User: The target is a lipoyl-binding domain-containing protein from Chryseobacterium, and the binder is a nanobody. Both chains are numbered sequentially.
Target sequence: MKIEEIRIPSMMGENVKVKKWYVKNNEMVKKNSLLVEIESGDFDMEINSNYSGKLKILLQEDSYGKTNDVLCTITY
Starting nanobody: QVQLQESGGGLVQAGGSLRLSCAASGSTLPFLMAGWYRQAPGKQREFVAISYGERAYYAGSVKGRFTISRDNAKNTVYLQMNSLEPEDTAVYYCNVDVNRRAYWGQGTQVTVSA
Everything said here about structure and binding comes from computed models, not from measurements. The starting design is the first parent. What happens with the candidate V96Y, in CDR3?

Advisor: V96Y is predicted to be neutral, so the parent stays as it is. V96 sits at the edge of the interface, where it only just reaches the target's M11. The larger, aromatic Y96 finds no lasting contact with the target either. Probably little changes because this side chain contributes little in either form.

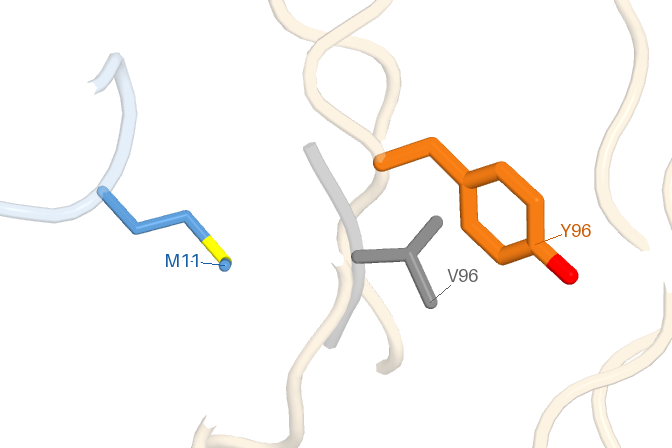
Close-up of V96Y, with the old side chain in gray, the new one in orange and the target's M11 in blue. Dashes in these pictures mark polar contacts in a single prediction; the discussion ignores those that don't recur across predictions.

User: The next candidate joins three mutations, R55L/V96P/R100N. R55 is in CDR2, the other two in CDR3. How does it fare?

Advisor: The modelled interaction gets weaker, and the parent is kept. In the parent, R55 lies against the target's E46 and forms a salt bridge with it, while R100 packs on the target's R7 despite the matching positive charges. The candidate's predicted placement is too uncertain for its new contacts to be read. L55 has no charge to offer E46, which may be part of the loss, but the three mutations can't be separated here.

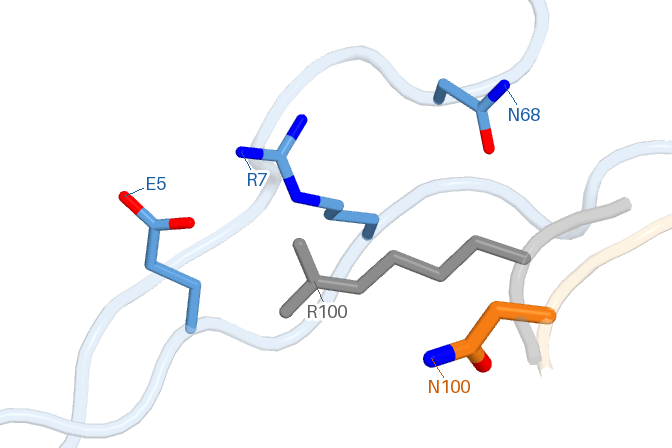
Close-up of R100N from the triple mutant, laid onto the earlier design's pose, with the target's E5, R7 and N68.

User: Now a single mutation in CDR3, D97G. What does it do?

Advisor: It is predicted to be deleterious, so D97 stays. The D97 side chain hydrogen-bonds to the target's S10 twice over, to its backbone and to its side chain. Glycine has no side chain to make either bond, which likely accounts for the drop, although the variant's own pose is too uncertain to confirm it.

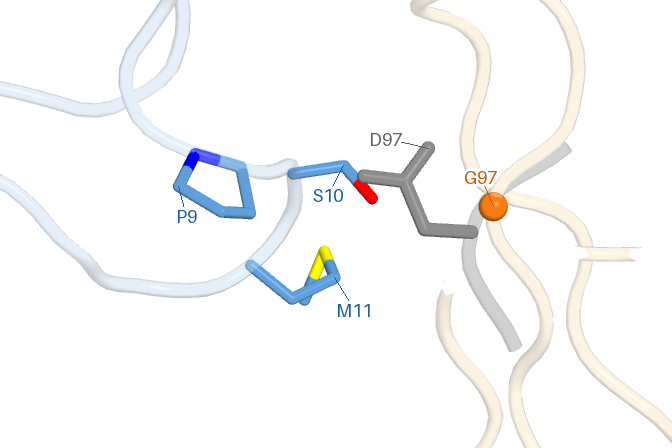
Close-up of D97G, with the target's P9, S10 and M11.

User: And I50F/D97L/R100H, one mutation in CDR2 and two in CDR3?

Advisor: This candidate is also predicted to bind less well, and the parent is unchanged. I50 packs on the target's F43, D97 holds S10, and R100 lies along R7. No reliable pose shows what the replacements do. L97 cannot hydrogen-bond through its side chain, so losing the hold on S10 is a plausible contributor, but the shares of F50 and H100 remain unknown.

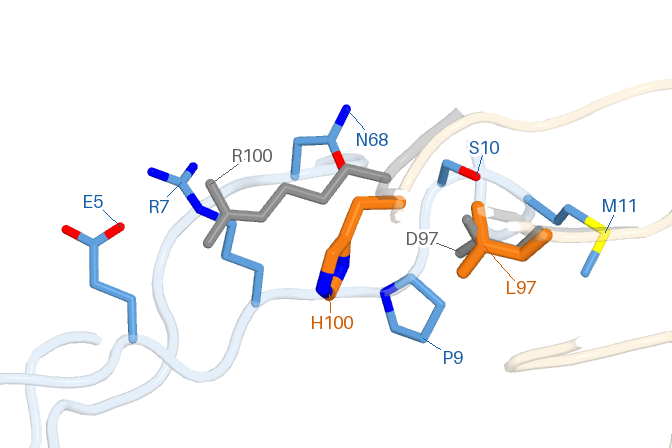
Close-up of D97L and R100H from the triple mutant, laid onto the earlier design's pose, with the target's E5, R7, P9, S10, M11 and N68.

User: Next is M33A, in CDR1. M33 packs on the target's P9, M11 and M45. What does the shorter side chain do?

Advisor: It is predicted to be beneficial, and M33A is carried forward into a new parent. A33 itself touches less, keeping only M11. Its neighbors rearrange, though: I50 leaves F43 and packs on P9 and M11, and the Y52 side chain gains a hydrogen bond to the backbone of the target's R7. The salt bridge from R55 to E46 is lost along the way. Perhaps the smaller residue makes room for the side chains around it to settle better.

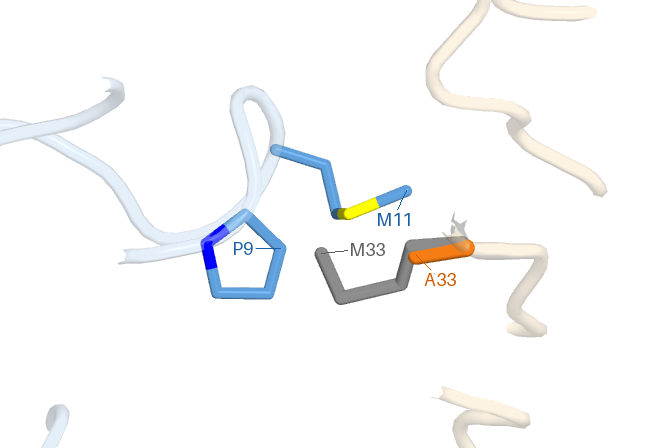
Close-up of M33A, with the old binder laid onto the new pose and the target's P9 and M11 drawn.

User: On that parent, what about I50K/Y52H/D97S, two mutations in CDR2 and one in CDR3?

Advisor: The modelled interaction gets much weaker, so the parent stands. All three positions are in use: I50 against P9 and M11, Y52 against P9 and bonded to R7's backbone, D97 bonded to S10. The new pose can't be trusted in detail. K50 would bring a positive charge to a greasy patch, which likely hurts, but the other two mutations may matter as much.

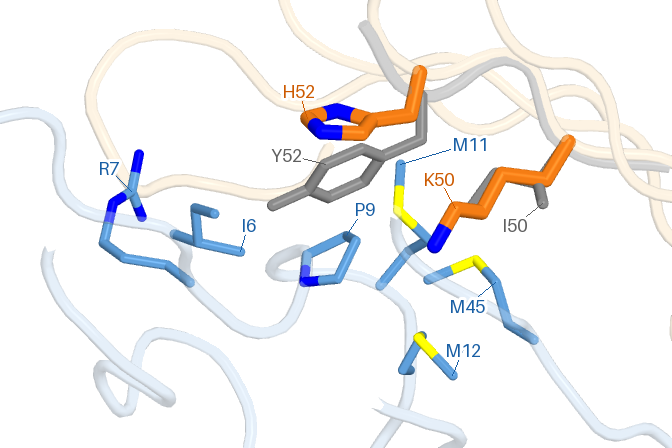
Close-up of I50K and Y52H from the triple mutant, laid onto the earlier design's pose, with the target's I6, R7, P9, M11, M12 and M45.

User: R101 in CDR3 has no lasting contact with the target. Does R101G change anything?

Advisor: Yes, it is predicted to be deleterious, and R101 is kept. The contacts don't explain why, since the parent's R101 has none to lose and the variant's pose is uncertain. A residue can matter without touching the target, and this one seems to.

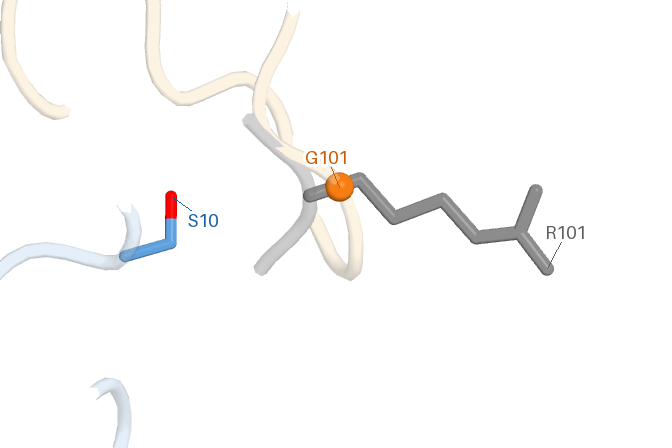
Close-up of R101G, laid onto the earlier design's pose, with the target's S10.

User: R100N came up earlier as part of a group. What does it do alone on the present parent?

Advisor: Alone it is predicted to be neutral, and the parent stays. R100 here forms a salt bridge with the target's E5, sits close to the like-charged R7, and uses its own backbone to hydrogen-bond N68. N100 keeps only that backbone bond, and Y52 loses its bond to R7's backbone. One possible reading is that losing the attraction to E5 is offset by relief from the repulsion at R7.

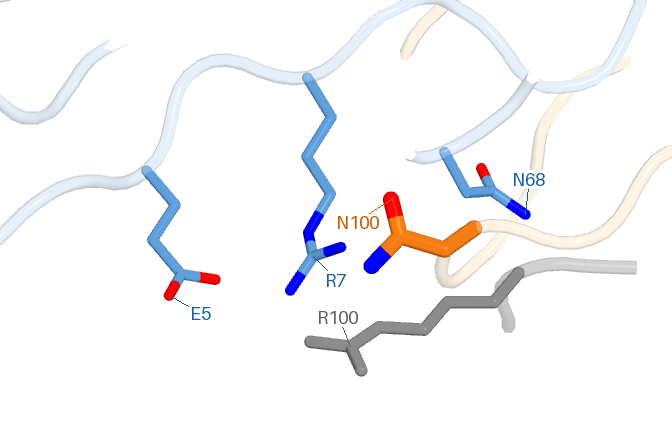
Close-up of R100N, with the target's E5, R7 and N68.

User: Then Y57H, in CDR2. Y57 packs on the target's M45 and E46, and its side chain hydrogen-bonds to E46's backbone.

Advisor: Y57H is predicted to be beneficial and joins the parent. H57 makes the same contacts as Y57, so the gain isn't explained at the position itself. The differences lie elsewhere: R100 now also packs on N68, R101 gains a backbone hydrogen bond to S10, and I50 lets go of P9. Histidine is at least aromatic and polar like tyrosine, which fits its taking over the same role.

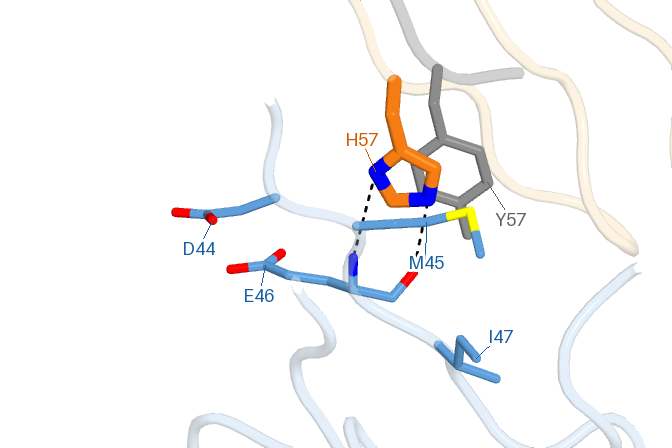
Close-up of Y57H, with the target's D44, M45, E46 and I47.

User: With H57 in place, is R100N still tolerated?

Advisor: No, this time the modelled interaction gets much weaker, and R100 stays. The parent's R100 has its salt bridge with E5, its packing on R7 and N68, and its backbone bond to N68. Asparagine is uncharged and can't replace the salt bridge. That was equally true on the previous parent, where the swap cost nothing, so the effect depends on the surroundings in a way the contacts don't fully show.

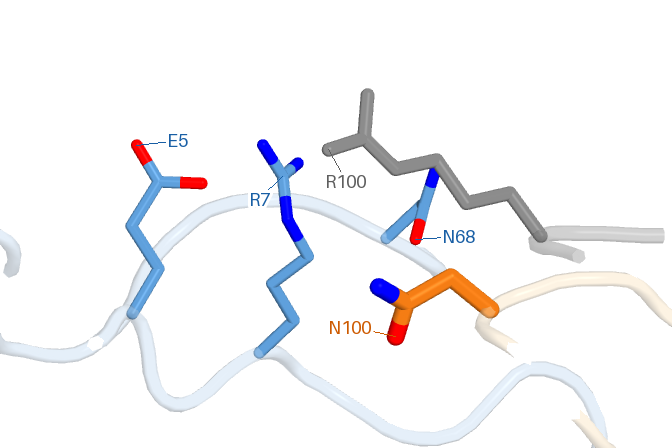
Close-up of R100N on the parent carrying H57, with the target's E5, R7 and N68.

User: Back to CDR1, where A33 now packs on P9 and M11. What does A33T do?

Advisor: It is predicted to be strongly deleterious, and A33 remains. Threonine is only a little larger, but it is also polar, and it would face the nonpolar side chains of P9 and M11. Either its size or its polarity could be the problem; the uncertain pose doesn't say which.

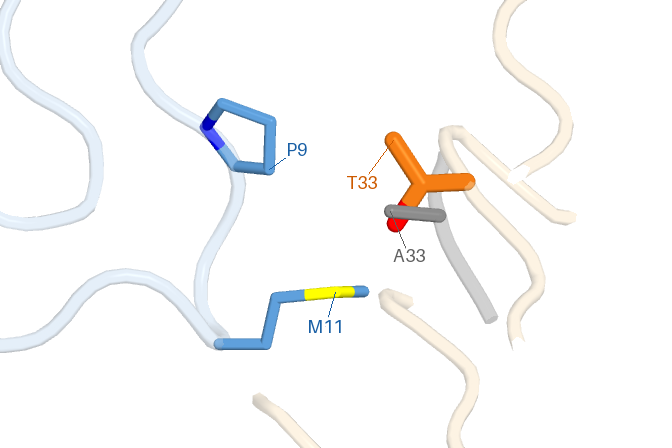
Close-up of A33T, with the target's P9 and M11.

User: And R100M, which keeps a long side chain but drops the charge?

Advisor: That too is predicted to be strongly deleterious, so the parent is unchanged. M100 could fill similar space, yet it cannot form the salt bridge with E5. Length alone doesn't seem to be enough here, though no dependable pose shows where M100 would go.

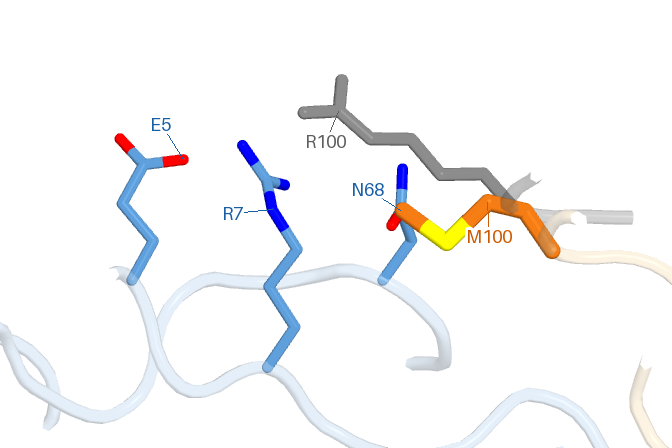
Close-up of R100M, with the target's E5, R7 and N68.

User: What if position 33 takes something much bigger, as in A33R?

Advisor: The modelled interaction again gets much weaker, and A33 is retained. Arginine is long and charged, a poor match for the close, nonpolar contact that alanine makes with P9 and M11. The variant's pose is not reliable enough to show how the clash of needs plays out.

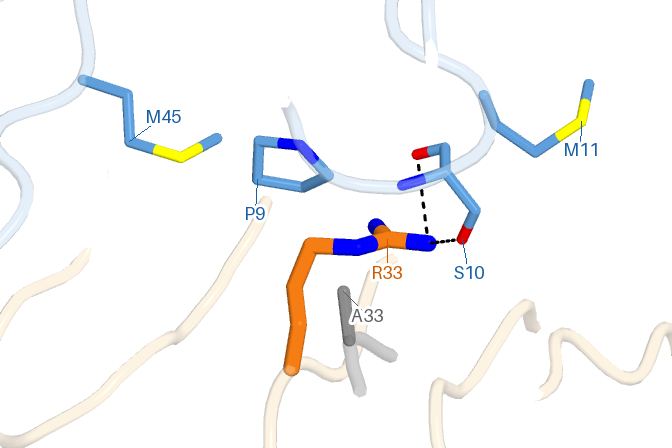
Close-up of A33R, with the target's P9, S10, M11 and M45.

User: E54 in CDR2 makes only slight contact with the target's K31, N32 and N50. How does E54T do?

Advisor: It is predicted to be strongly deleterious, and E54 stays. Contacts this light don't account for so large a drop. Threonine does remove a negative charge near the positive K31, which may contribute, but much of the effect is unexplained.

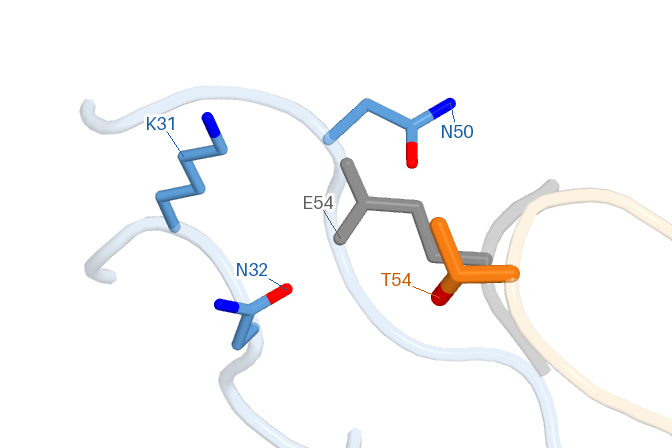
Close-up of E54T, with the target's K31, N32 and N50.

User: Next door, G53 just grazes the target's N50. What does G53R bring?

Advisor: A large predicted benefit, and G53R enters the parent. R53 forms a salt bridge with the target's E4, packs on I6, and hydrogen-bonds through its side chain to the backbone of N48. R55 switches its hydrogen bond from N48 to N32, while I50 loses M45 and H57 loses E46. The likely reason for the gain is that a long, positive side chain reaches an acidic residue that glycine could not.

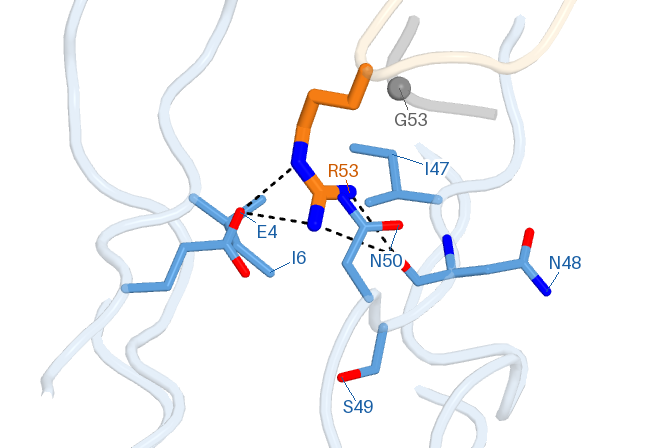
Close-up of G53R, with the target's E4, I6, I47, N48, S49 and N50.

User: Would an aromatic residue do as well there? The candidate is R53Y.

Advisor: It is predicted to be deleterious, so R53 is kept. Y53 still hydrogen-bonds to E4 and packs on I6 and N50, but the salt bridge and the bond to N48's backbone are gone. R55 and R100 pick up salt bridges with E46 and E5, while L32 loses P9 and R55 loses N32. Those gains don't make up the difference, perhaps because tyrosine has no charge to pair with E4.

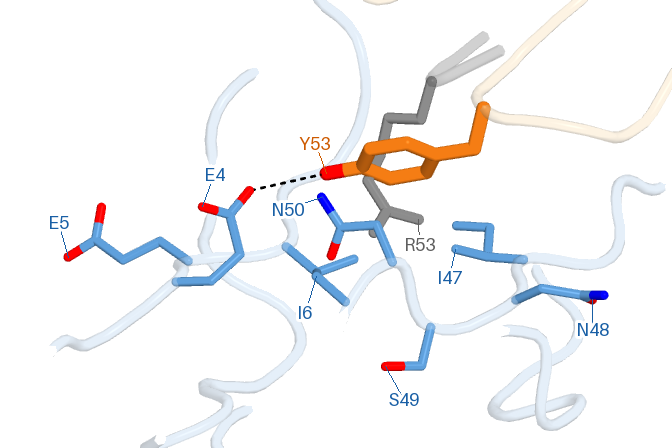
Close-up of R53Y, with the target's E4, E5, I6, I47, N48, S49 and N50.

User: Now Y52L/R53Y/N95L, two mutations in CDR2 and one in CDR3.

Advisor: The modelled interaction gets much weaker, and the parent holds. L52 still packs on P9, M45 and I47 but can't make Y52's hydrogen bond to R7's backbone. Y53 makes that bond instead, and gives up the salt bridge with E4. L95 packs on M11 just as N95 does. R101 also loses its backbone bond to S10, while R55 packs on E46 again. Lost polar contacts probably matter, and R53Y is already unfavorable alone, but the rest of the drop can't be assigned.

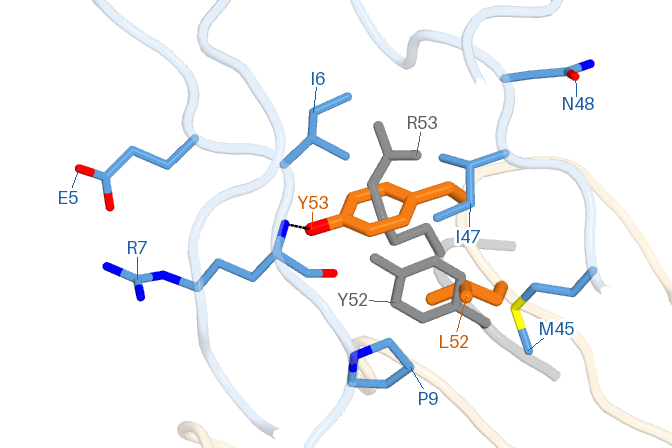
Close-up of Y52L and R53Y from the triple mutant, with the target's E5, I6, R7, P9, M45, I47 and N48.

User: Another triple, L29S/L32T/A102S. The first two are in CDR1 and the third is in CDR3. What is its effect?

Advisor: It is predicted to be beneficial, and all three mutations are carried forward. Position 29 touches nothing before or after. T32 gives up L32's packing on R7 and P9. S102 hydrogen-bonds to S10 through its side chain, where A102 used its backbone. In the framework, Y37 now packs on M11 and bonds to its backbone, and R45 forms a salt bridge with D42. These new polar contacts may outweigh the packing lost, but which mutation brings them about is not resolved.

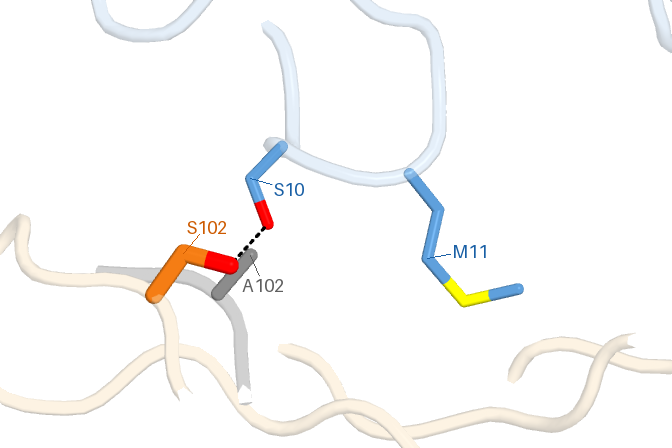
Close-up of A102S from the triple mutant, with the target's S10 and M11.

User: On this parent, what does G35A do? G35 is in CDR1, close to M11.

Advisor: It is predicted to be strongly deleterious, and G35 stays. A35 makes no lasting contact itself, but Y37 loses its hold on M11 and its packing on D42. A33 and D97 pack on M11 again, and R55 regains N48, without compensating. Even one added methyl group may be too much bulk at this spot.

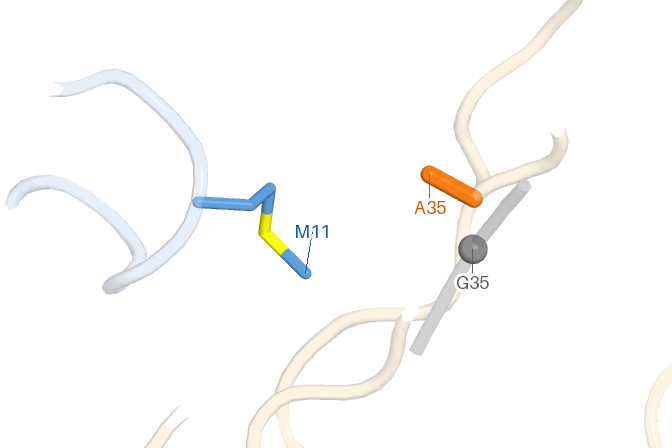
Close-up of G35A, with the target's M11.

User: Which design is the overall best, then, and what has changed from the start?

Advisor: It is the parent that G35A was tried on, carrying L29S, L32T, M33A, G53R, Y57H and A102S. Its interaction is predicted to be far stronger than the starting design's, and its modelled interface is confident.
Final nanobody: QVQLQESGGGLVQAGGSLRLSCAASGSTSPFTAAGWYRQAPGKQREFVAISYRERAHYAGSVKGRFTISRDNAKNTVYLQMNSLEPEDTAVYYCNVDVNRRSYWGQGTQVTVSA

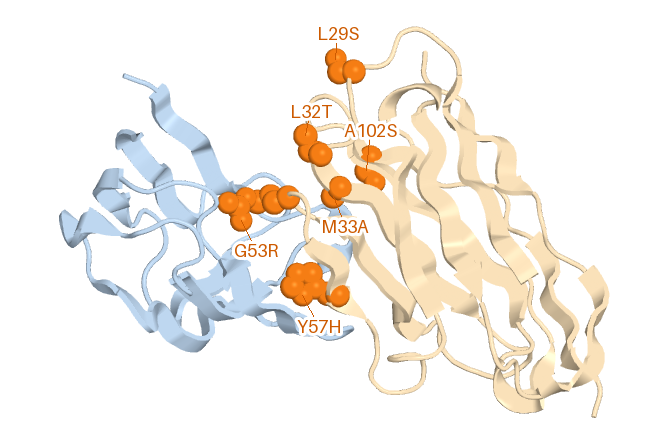
The whole final complex, with the target in pale blue, the binder in pale orange and the side chains that differ from the start as orange spheres.

User: What does this target want from a binder?

Advisor: The predictions favor polar and charged side chains matched to the target's own, around a small nonpolar center.

In CDR2, position 53 wants a long positive side chain that reaches E4 and N48; glycine and tyrosine both do less well. Position 57 favors histidine over tyrosine, for reasons the contacts don't show. I50 and Y52 pack on the nonpolar surface around P9, and Y52 also bonds to R7's backbone. They were replaced only within groups that did worse, so keeping them is sensible but not proven necessary.

In CDR3, position 97 wants an aspartate for S10: glycine alone is unfavorable, and leucine and serine appear only in losing groups. Position 100 favors arginine, which pairs with E5, although asparagine was tolerated on one earlier parent. S102 adds a bond to S10, but it arrived with two other mutations, so its own worth is unsettled.

In CDR1, position 33 wants alanine: methionine is less favorable, and threonine and arginine are much worse. Position 35 is best left as glycine. In the framework, Y37 and R45 reach M11 and D42 in the final model, though neither was varied.

What to avoid is bulk or charge at 33, extra size at 35, and the loss of charge at 53 or, in the later parents, at 100. E54 and R101 are also worth leaving alone, even though their contacts don't explain why.